# Shaping a minibinder against an FtsX extracellular domain

A tryptophan sits in a loop of the target, flanked by aspartates and just beyond a helix bearing both charged and hydrophobic side chains. The site also takes in a strand and a proline-rich tail. The target is the FtsX extracellular domain-containing protein of Amycolatopsis taiwanensis, possibly just one domain of it, and the binder is an 89-residue minibinder.

Target sequence: MLVVSLRDDVTTAQRQSVEAKLRTLPGVRAIAFESRDAAYQRLRKELPDWDGRPADVHASYQVALTDGRAADSVRGEVVGMPGVDSVTARPSPSPTR

Starting binder: EIEVKASNKGLIVEVKEEGDYLKVRFKFKDKKGKDREYEIKLDVGEDIERKKLKISMLKRYIEKKGNRLAIAVMSKKGVLMFDVYDLPN

Predicted complex (target, then binder):
């Protein structure tokens, strides 16, 4: 899964362009939007000792991939688009033994 | 560099900087008393390069509630990563 975080100053047009691009890319199975407010509330709930502010979180698209190997291609297509702050892969915990 | 953080619920967290990654290793006893150890690699290289950050200055927030592990990484430019993991048992 990839998380495409949007800039604080993203415009509606920029966000819509990112969404449209994601919907056209091979390797994208589904996308889900999370607003800044939803992200802030979820973070506060899961990390009660987090001392950040709403301005410290970003709205995002959570991107389900058809194959994990598509991650680099999808990231490369969107990471430079106006309004995109970052693109990160969601790692999985691994047992060390 | 290794950073060790003990929690009040028997969770031991070690954070190591490895190139463009924060490697988070966490150790705890499950409800049957068995030692468990897991590792997550957080890729922060793109953010530190694009935002002119230093990996050593990133704030790390880690909380375990039952089998759920929440991890966030925050910089002076805001939250870079936040995720919640479901652990076995």
């Amino acid at each position: 899964m990839l998380v495409v975080s949007l800039r604080d100053d993203v415009t509606t047009a920029q966000r819509q362009s990112v969404e449209a691009k994601l919907r056209t890319l091979p390797g994208v199975r589904a996308i889900a939007f999370e607003s800044r407010d939803a992200a802030y509330q979820r973070l506060r709930k899961e990390l009660p000792d987090w001392d950040g502010r709403p301005a410290d979180v970003h709205a995002s698209y959570q991107v389900a991939l058809t194959d994990g190997r598509a991650a680099d291609s999808v990231r490369g297509e969107v990471v430079g688009m106006p309004g995109v702050d970052s693109v990160t892969a969601r790692p999985s915990p691994s047992p060390t033994r | 560099e290794i950073e060790v953080k003990a929690s009040n619920k028997g969770l031991i967290v070690e954070v190591k900087e490895e190139g463009d990654y924060l490697k988070v290793r966490f150790k705890f006893k499950d409800k049957k008393g068995k030692d468990r150890e897991y590792e997550i690699k957080l890729d922060v290289g793109e953010d530190i390069e694009r935002k002119k950050l230093k990996i050593s200055m990133l704030k790390r927030y880690i909380e375990k509630k039952g089998n759920r592990l929440a991890i966030a990484v925050m910089s002076k430019k805001g939250v870079l990563m936040f995720d919640v993991y479901d652990l076995p048992n």

All structures and outcomes here are computed predictions rather than measurements, and real binding may differ. Each mutant changes the current lead, the best binder so far, and is compared with it.

## Mutant 1

What follows from changing R to F at position 50 and F to Q at position 82?

Result: The modelled interface deteriorates sharply, and the binder can no longer be placed reliably. In the lead, F82 on strand 7 rests against target R42, L43, E46 and L47, while the helical R50 only grazes the target. Losing the aromatic ring at 82 is a plausible cause, though the two changes cannot be separated.

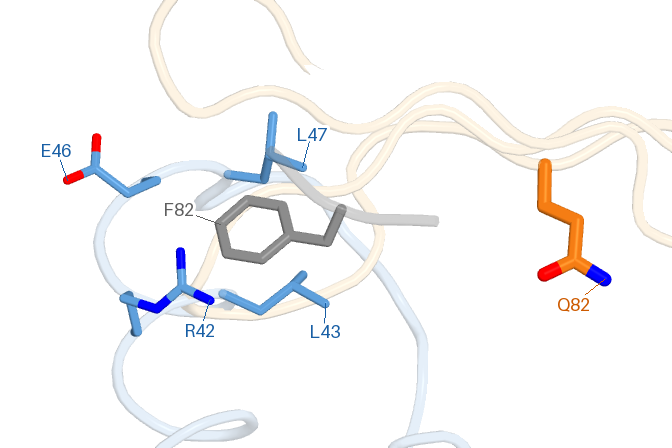
F to Q at position 82, with the mutant laid onto the earlier pose, shows the old side chain in gray, the new in orange and target R42, L43, E46 and L47 in blue. The close-ups each come from a single predicted structure, whose polar contacts are dashed; some don't hold up in repeat predictions, and the text doesn't count them.

## Mutant 2

How does the binder fare with I to V at position 40 and E to D at position 63?

Result: The modelled interface deteriorates greatly. On strand 4, V40 still meets target P91 and P93, and on strand 5, D63 is clear of the like-charged target D49. Neither explains the outcome, which may reflect losses elsewhere: binder Y61 leaves target L47 and W50, and binder K51 loses its salt bridge to target D85.

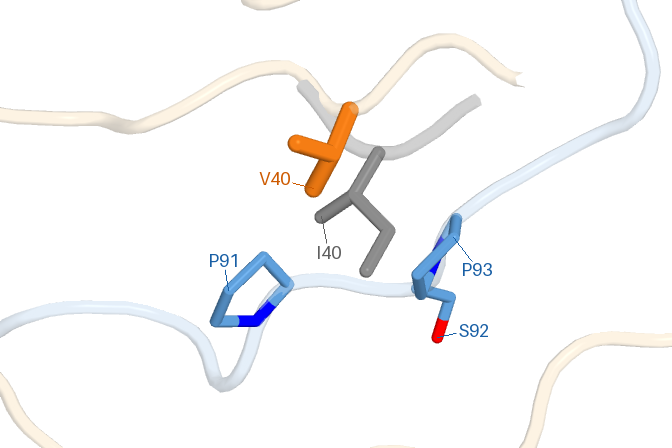
I to V at position 40 is shown beside target P91, S92 and P93.

## Mutant 3

What is the effect of I to T at position 12 with F to W at position 82?

Result: There is a large deterioration in the modelled interface. W82 keeps target R42 and L43 but gives up E46 and L47. Position 12, on strand 2, has no lasting target contact, though a polar threonine might disturb the binder's own packing. Either change could be responsible.

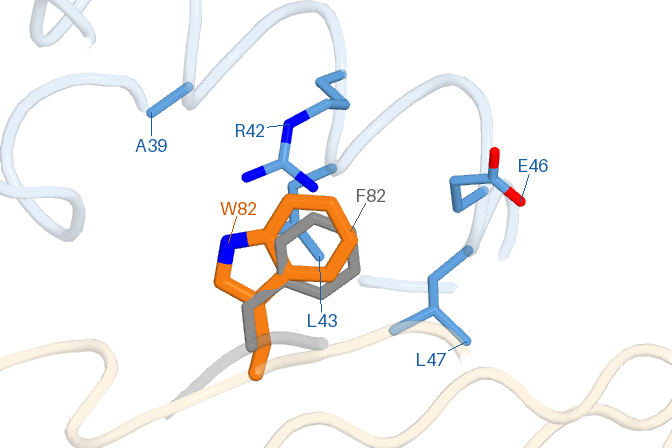
F to W at position 82 appears with target A39, R42, L43, E46 and L47.

## Mutant 4

What does R to V at position 60 do?

Result: The modelled interface improves, and this mutant becomes the current lead. Neither residue engages the target, so the effect seems indirect: valine favors beta structure and may steady strand 5. Binder F26 now reaches target P93 and binder Y85 hydrogen-bonds to the backbone of target P91, although binder M74 leaves target W50 and G52.

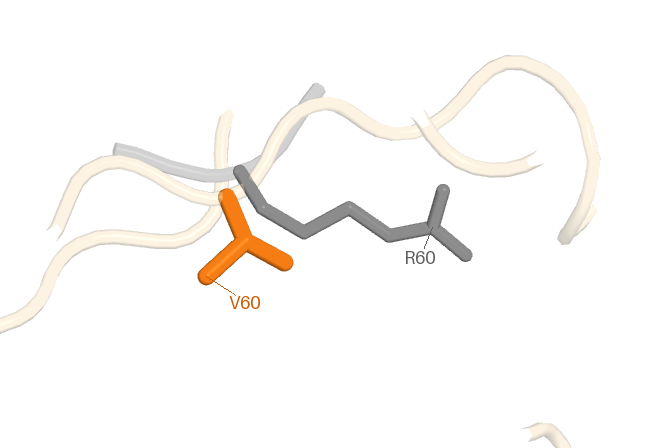
R to V at position 60 has no target residue near enough to draw.

## Mutant 5

With V60 in place, what comes of K to E at position 65 and F to W at position 82?

Result: The modelled interface deteriorates severely. K65, on strand 5, donates a hydrogen bond to the backbone of target K45, whereas E65 makes no contact. W82 again holds target R42 and L43 without E46 and L47. Added negative charge near the target's acidic E46 and D49 may be unfavorable, but its effect is not isolated.

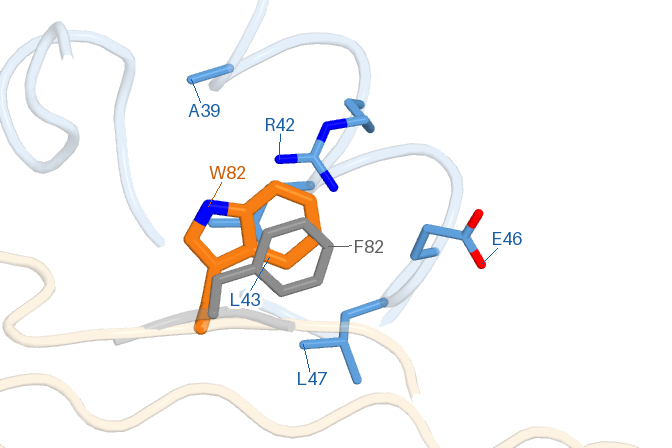
Target A39, R42, L43, E46 and L47 accompany F to W at position 82.

## Mutant 6

What happens with D to W at position 43 and L to F at position 87?

Result: The modelled interface deteriorates. Both positions are in loops: 43 stays off the target, and F87 lies against target P93 just as leucine does. The extra aromatic bulk finds no new partner, but the contacts do not explain the decline.

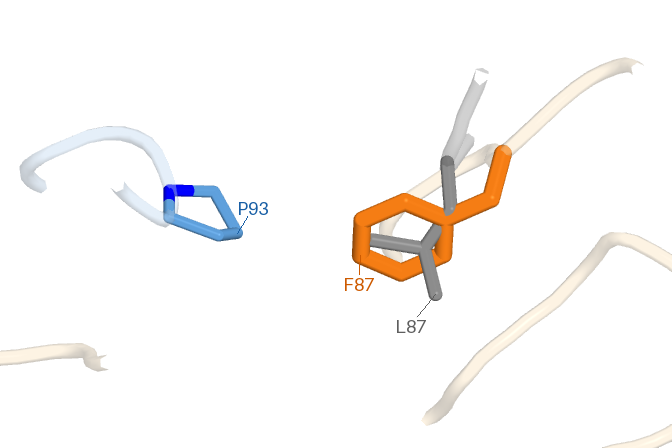
L to F at position 87 is drawn next to target P93.

## Mutant 7

How do E to Q at position 39 and D to N at position 47 play out?

Result: The modelled interface holds about level, and the lead stays. Q39, on strand 4, keeps the backbone hydrogen bond to target S94 and adds contact with target T96. The helical N47 brushes target S86 and T88 as aspartate does. Neither negative charge appears essential, which makes sense for a bond between backbones and a glancing contact.

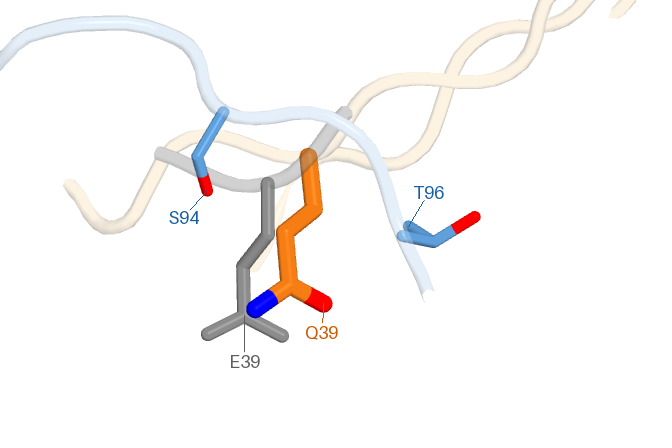
E to Q at position 39 is shown with target S94 and T96.

## Mutant 8

What follows from K to L at position 51 and D to E at position 86?

Result: The modelled interface deteriorates. From the binder's helix, K51 forms a salt bridge with target D85 that leucine cannot make, and binder R50 also loses its hydrogen bond to that aspartate's backbone. Position 86, on strand 7, is out of contact in both forms, so the lost charge pair is the likelier cause.

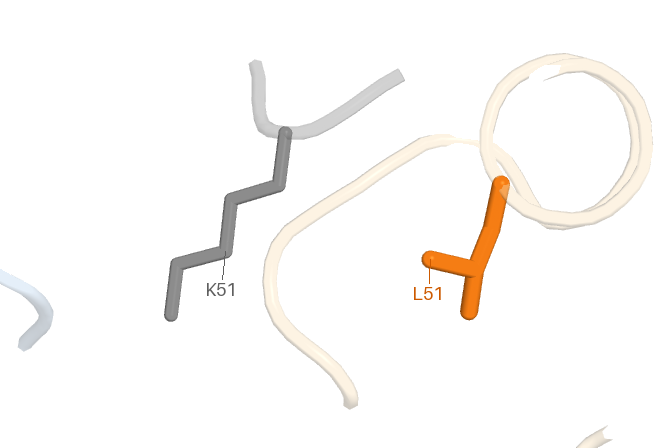
K to L at position 51 is shown with the old binder laid onto the new pose and no target residue within drawing range.

## Mutant 9

How does the binder respond to Y to L at position 38 and Y to F at position 85?

Result: The modelled interface deteriorates steeply, and the binder shifts. Y38, on strand 4, lies along target P93, S94 and P95, while L38 meets P91 instead. On strand 7, F85 lacks the hydroxyl of tyrosine, loses the hydrogen bond to target P91 and moves from target P91–P93 to R90. Binder E37 also loses its backbone pairing with target T96. Tyrosine stacks well on proline, so one or both may hold the tail in register.

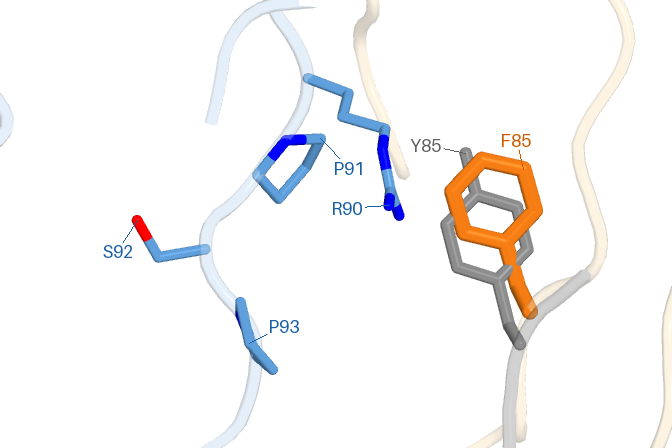
Y to F at position 85 appears beside target R90, P91, S92 and P93.

## Mutant 10

What comes of R to A at position 68 together with A to L at position 70?

Result: The modelled interface deteriorates by a wide margin. On strand 6, A68 forfeits the salt bridge to target E46, while L70 touches target E46 and L47 as alanine does. Binder Y61 loses target D49, W50 and D51. The missing charge, crowding by leucine, or both may loosen the hold on this loop.

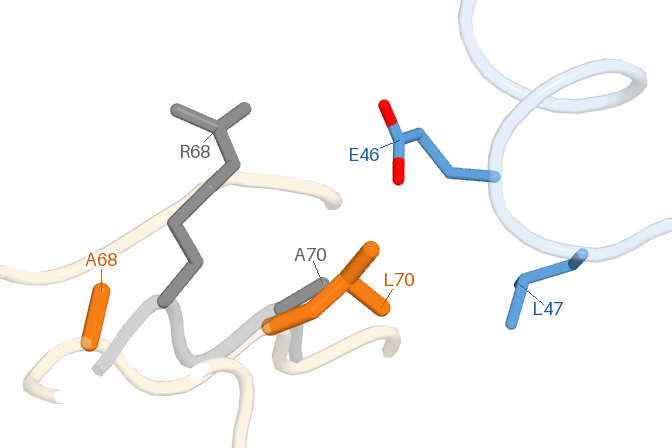
R to A at position 68 and A to L at position 70 are drawn with target E46 and L47.

## Mutant 11

What does E to L at position 46 of the binder do?

Result: This change makes the modelled interface deteriorate. The glutamate, on the binder's helix, forms a salt bridge with target R75, and leucine finds no partner. Binder R50 and K51 also lose their bonds to target D85, suggesting that the glutamate helps position the helix.

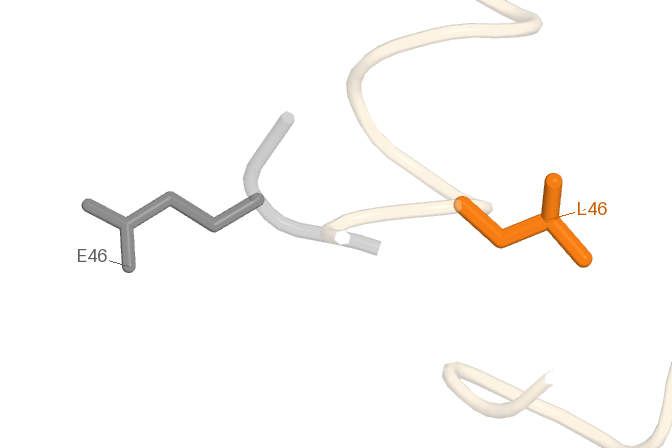
E to L at position 46 appears with the old binder laid onto the new pose and no target residue close enough to include.

## Mutant 12

What is the effect of D to Y at position 47 and F to Y at position 82?

Result: The modelled interface deteriorates. Y47 turns a glancing contact into packing against target S86 and T88, with a hydrogen bond to S86. Y82 keeps the partners of phenylalanine and adds hydrogen bonding to target R42. These gains leave the decline unexplained: extra contacts need not mean stronger predicted binding.

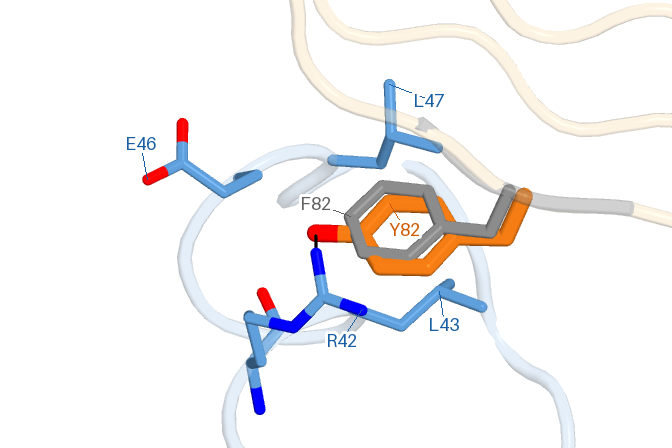
F to Y at position 82 is shown among target R42, L43, E46 and L47.

## Mutant 13

How does the binder fare with K to Y at position 65 and M to L at position 81?

Result: The modelled interface is essentially unchanged, so the lead remains. Y65 gives up the hydrogen bond to target K45 and skims target E46 and P48. On strand 7, L81 just reaches target P91, where methionine has no lasting contact. The lysine's hydrogen bond therefore seems dispensable.

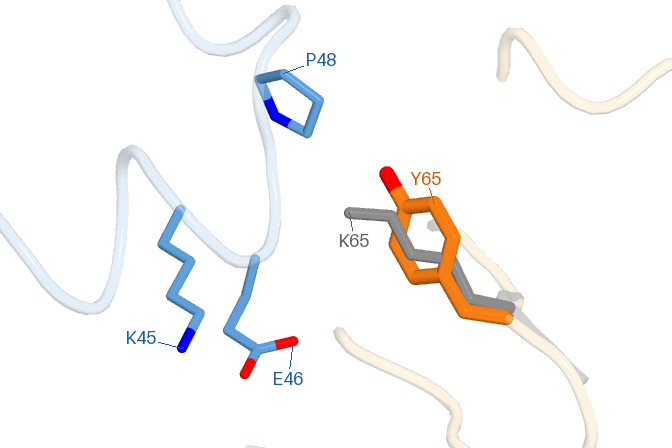
K to Y at position 65 is drawn near target K45, E46 and P48.

## Mutant 14

What happens with V to K at position 79?

Result: The modelled interface deteriorates drastically. From a binder loop, V79 nestles among target L43, W50, D56 and V57. Lysine keeps the backbone hydrogen bond to target D56 but packs only against V57. A long, charged side chain probably suits this largely hydrophobic patch poorly.

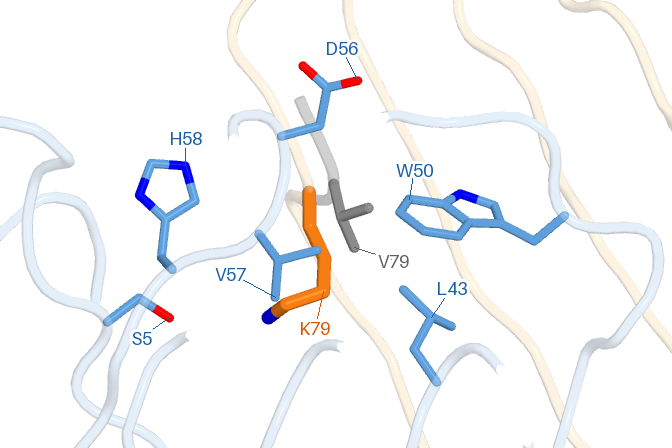
V to K at position 79 appears with target residues including L43, W50, D56 and V57.

## Mutant 15

What follows from I to A at position 40 and E to F at position 63?

Result: The modelled interface deteriorates heavily, and the pose moves. A40 keeps target P91 but loses P93, and binder E37 parts from target T96. F63 touches target P48 as glutamate does, without the like charge near target D49. Alanine may be too small to support the tail, although F63 could also contribute.

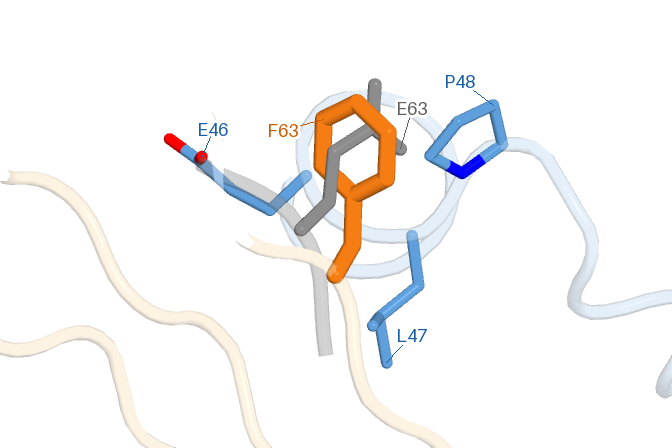
E to F at position 63 is shown beside target E46, L47 and P48.

## Mutant 16

What comes of M to Q at position 81 with F to W at position 82?

Result: The modelled interface improves, and both changes pass into the current lead. W82 trades target L47 for A39 while keeping R42, L43 and E46, so its broad ring lies along the target helix. Q81, like methionine, has no lasting target contact, and binder P88 gains target P93 and P95. Since W82 also occurs in mutants 3 and 5, its value seems to depend on the accompanying change, and neither change earns the credit alone.

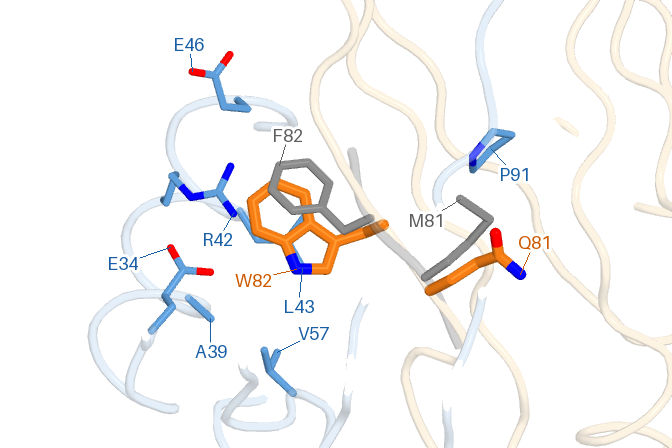
M to Q at position 81 and F to W at position 82 are drawn with target residues including A39, R42, L43, E46 and P91.

## Mutant 17

How do K to R at position 27 and D to Q at position 47 play out?

Result: The modelled interface improves, making this mutant the current lead. Position 27, on strand 3, stays off the target. D47 sits near the like-charged target D85, whereas neutral Q47 rests against target S86, and binder K65 gains a salt bridge to target E46. Relief of repulsion may help, but the change is not isolated, and neutral N47 brings no gain in mutant 7, on an earlier lead.

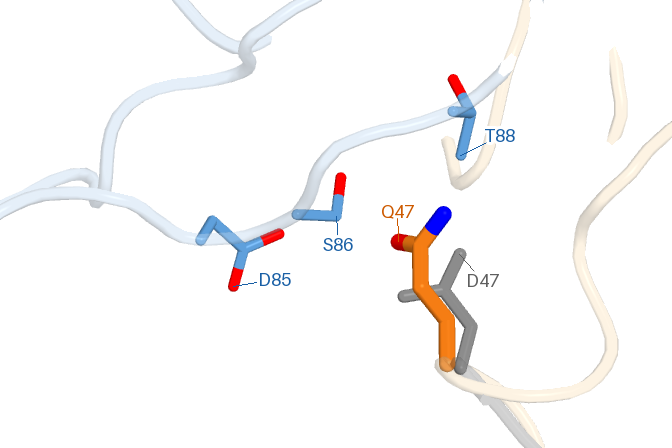
D to Q at position 47 appears with target D85, S86 and T88.

## The best design

Mutant 17 is the best overall, with a confidently predicted interface that is greatly improved over the start. It carries K to R at position 27, D to Q at position 47, R to V at position 60, M to Q at position 81 and F to W at position 82.

Final binder: EIEVKASNKGLIVEVKEEGDYLKVRFRFKDKKGKDREYEIKLDVGEQIERKKLKISMLKVYIEKKGNRLAIAVMSKKGVLQWDVYDLPN

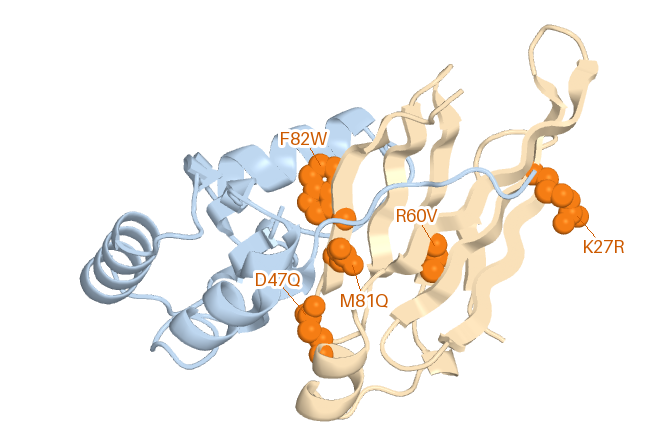
The whole final complex shows the target in pale blue and the binder in pale orange, with side chains that differ from the start as orange spheres.

## What this target wants

At the target's helix and W50 loop, the predictions favor a compact hydrophobic residue at binder position 79 and an aromatic one at 82, either phenylalanine or, alongside Q81, tryptophan. The best design also keeps Y61 against the loop, a small A70, and R68 paired with target E46.

Along the proline-rich tail, they favor backbone pairing from binder positions 37 and 39, supported by tyrosines at 38 and 85 and isoleucine at 40. On the binder's helix, they favor R50 and K51 facing target D85, glutamate at 46 and neutral glutamine at 47.

The predictions argue most directly against lysine at binder position 79 and leucine at 46. Paired changes also suggest avoiding glutamine at 82, an acid at 65, smaller side chains at 38 and 40, extra bulk at 70, and loss of the positive charge at 51 or 68.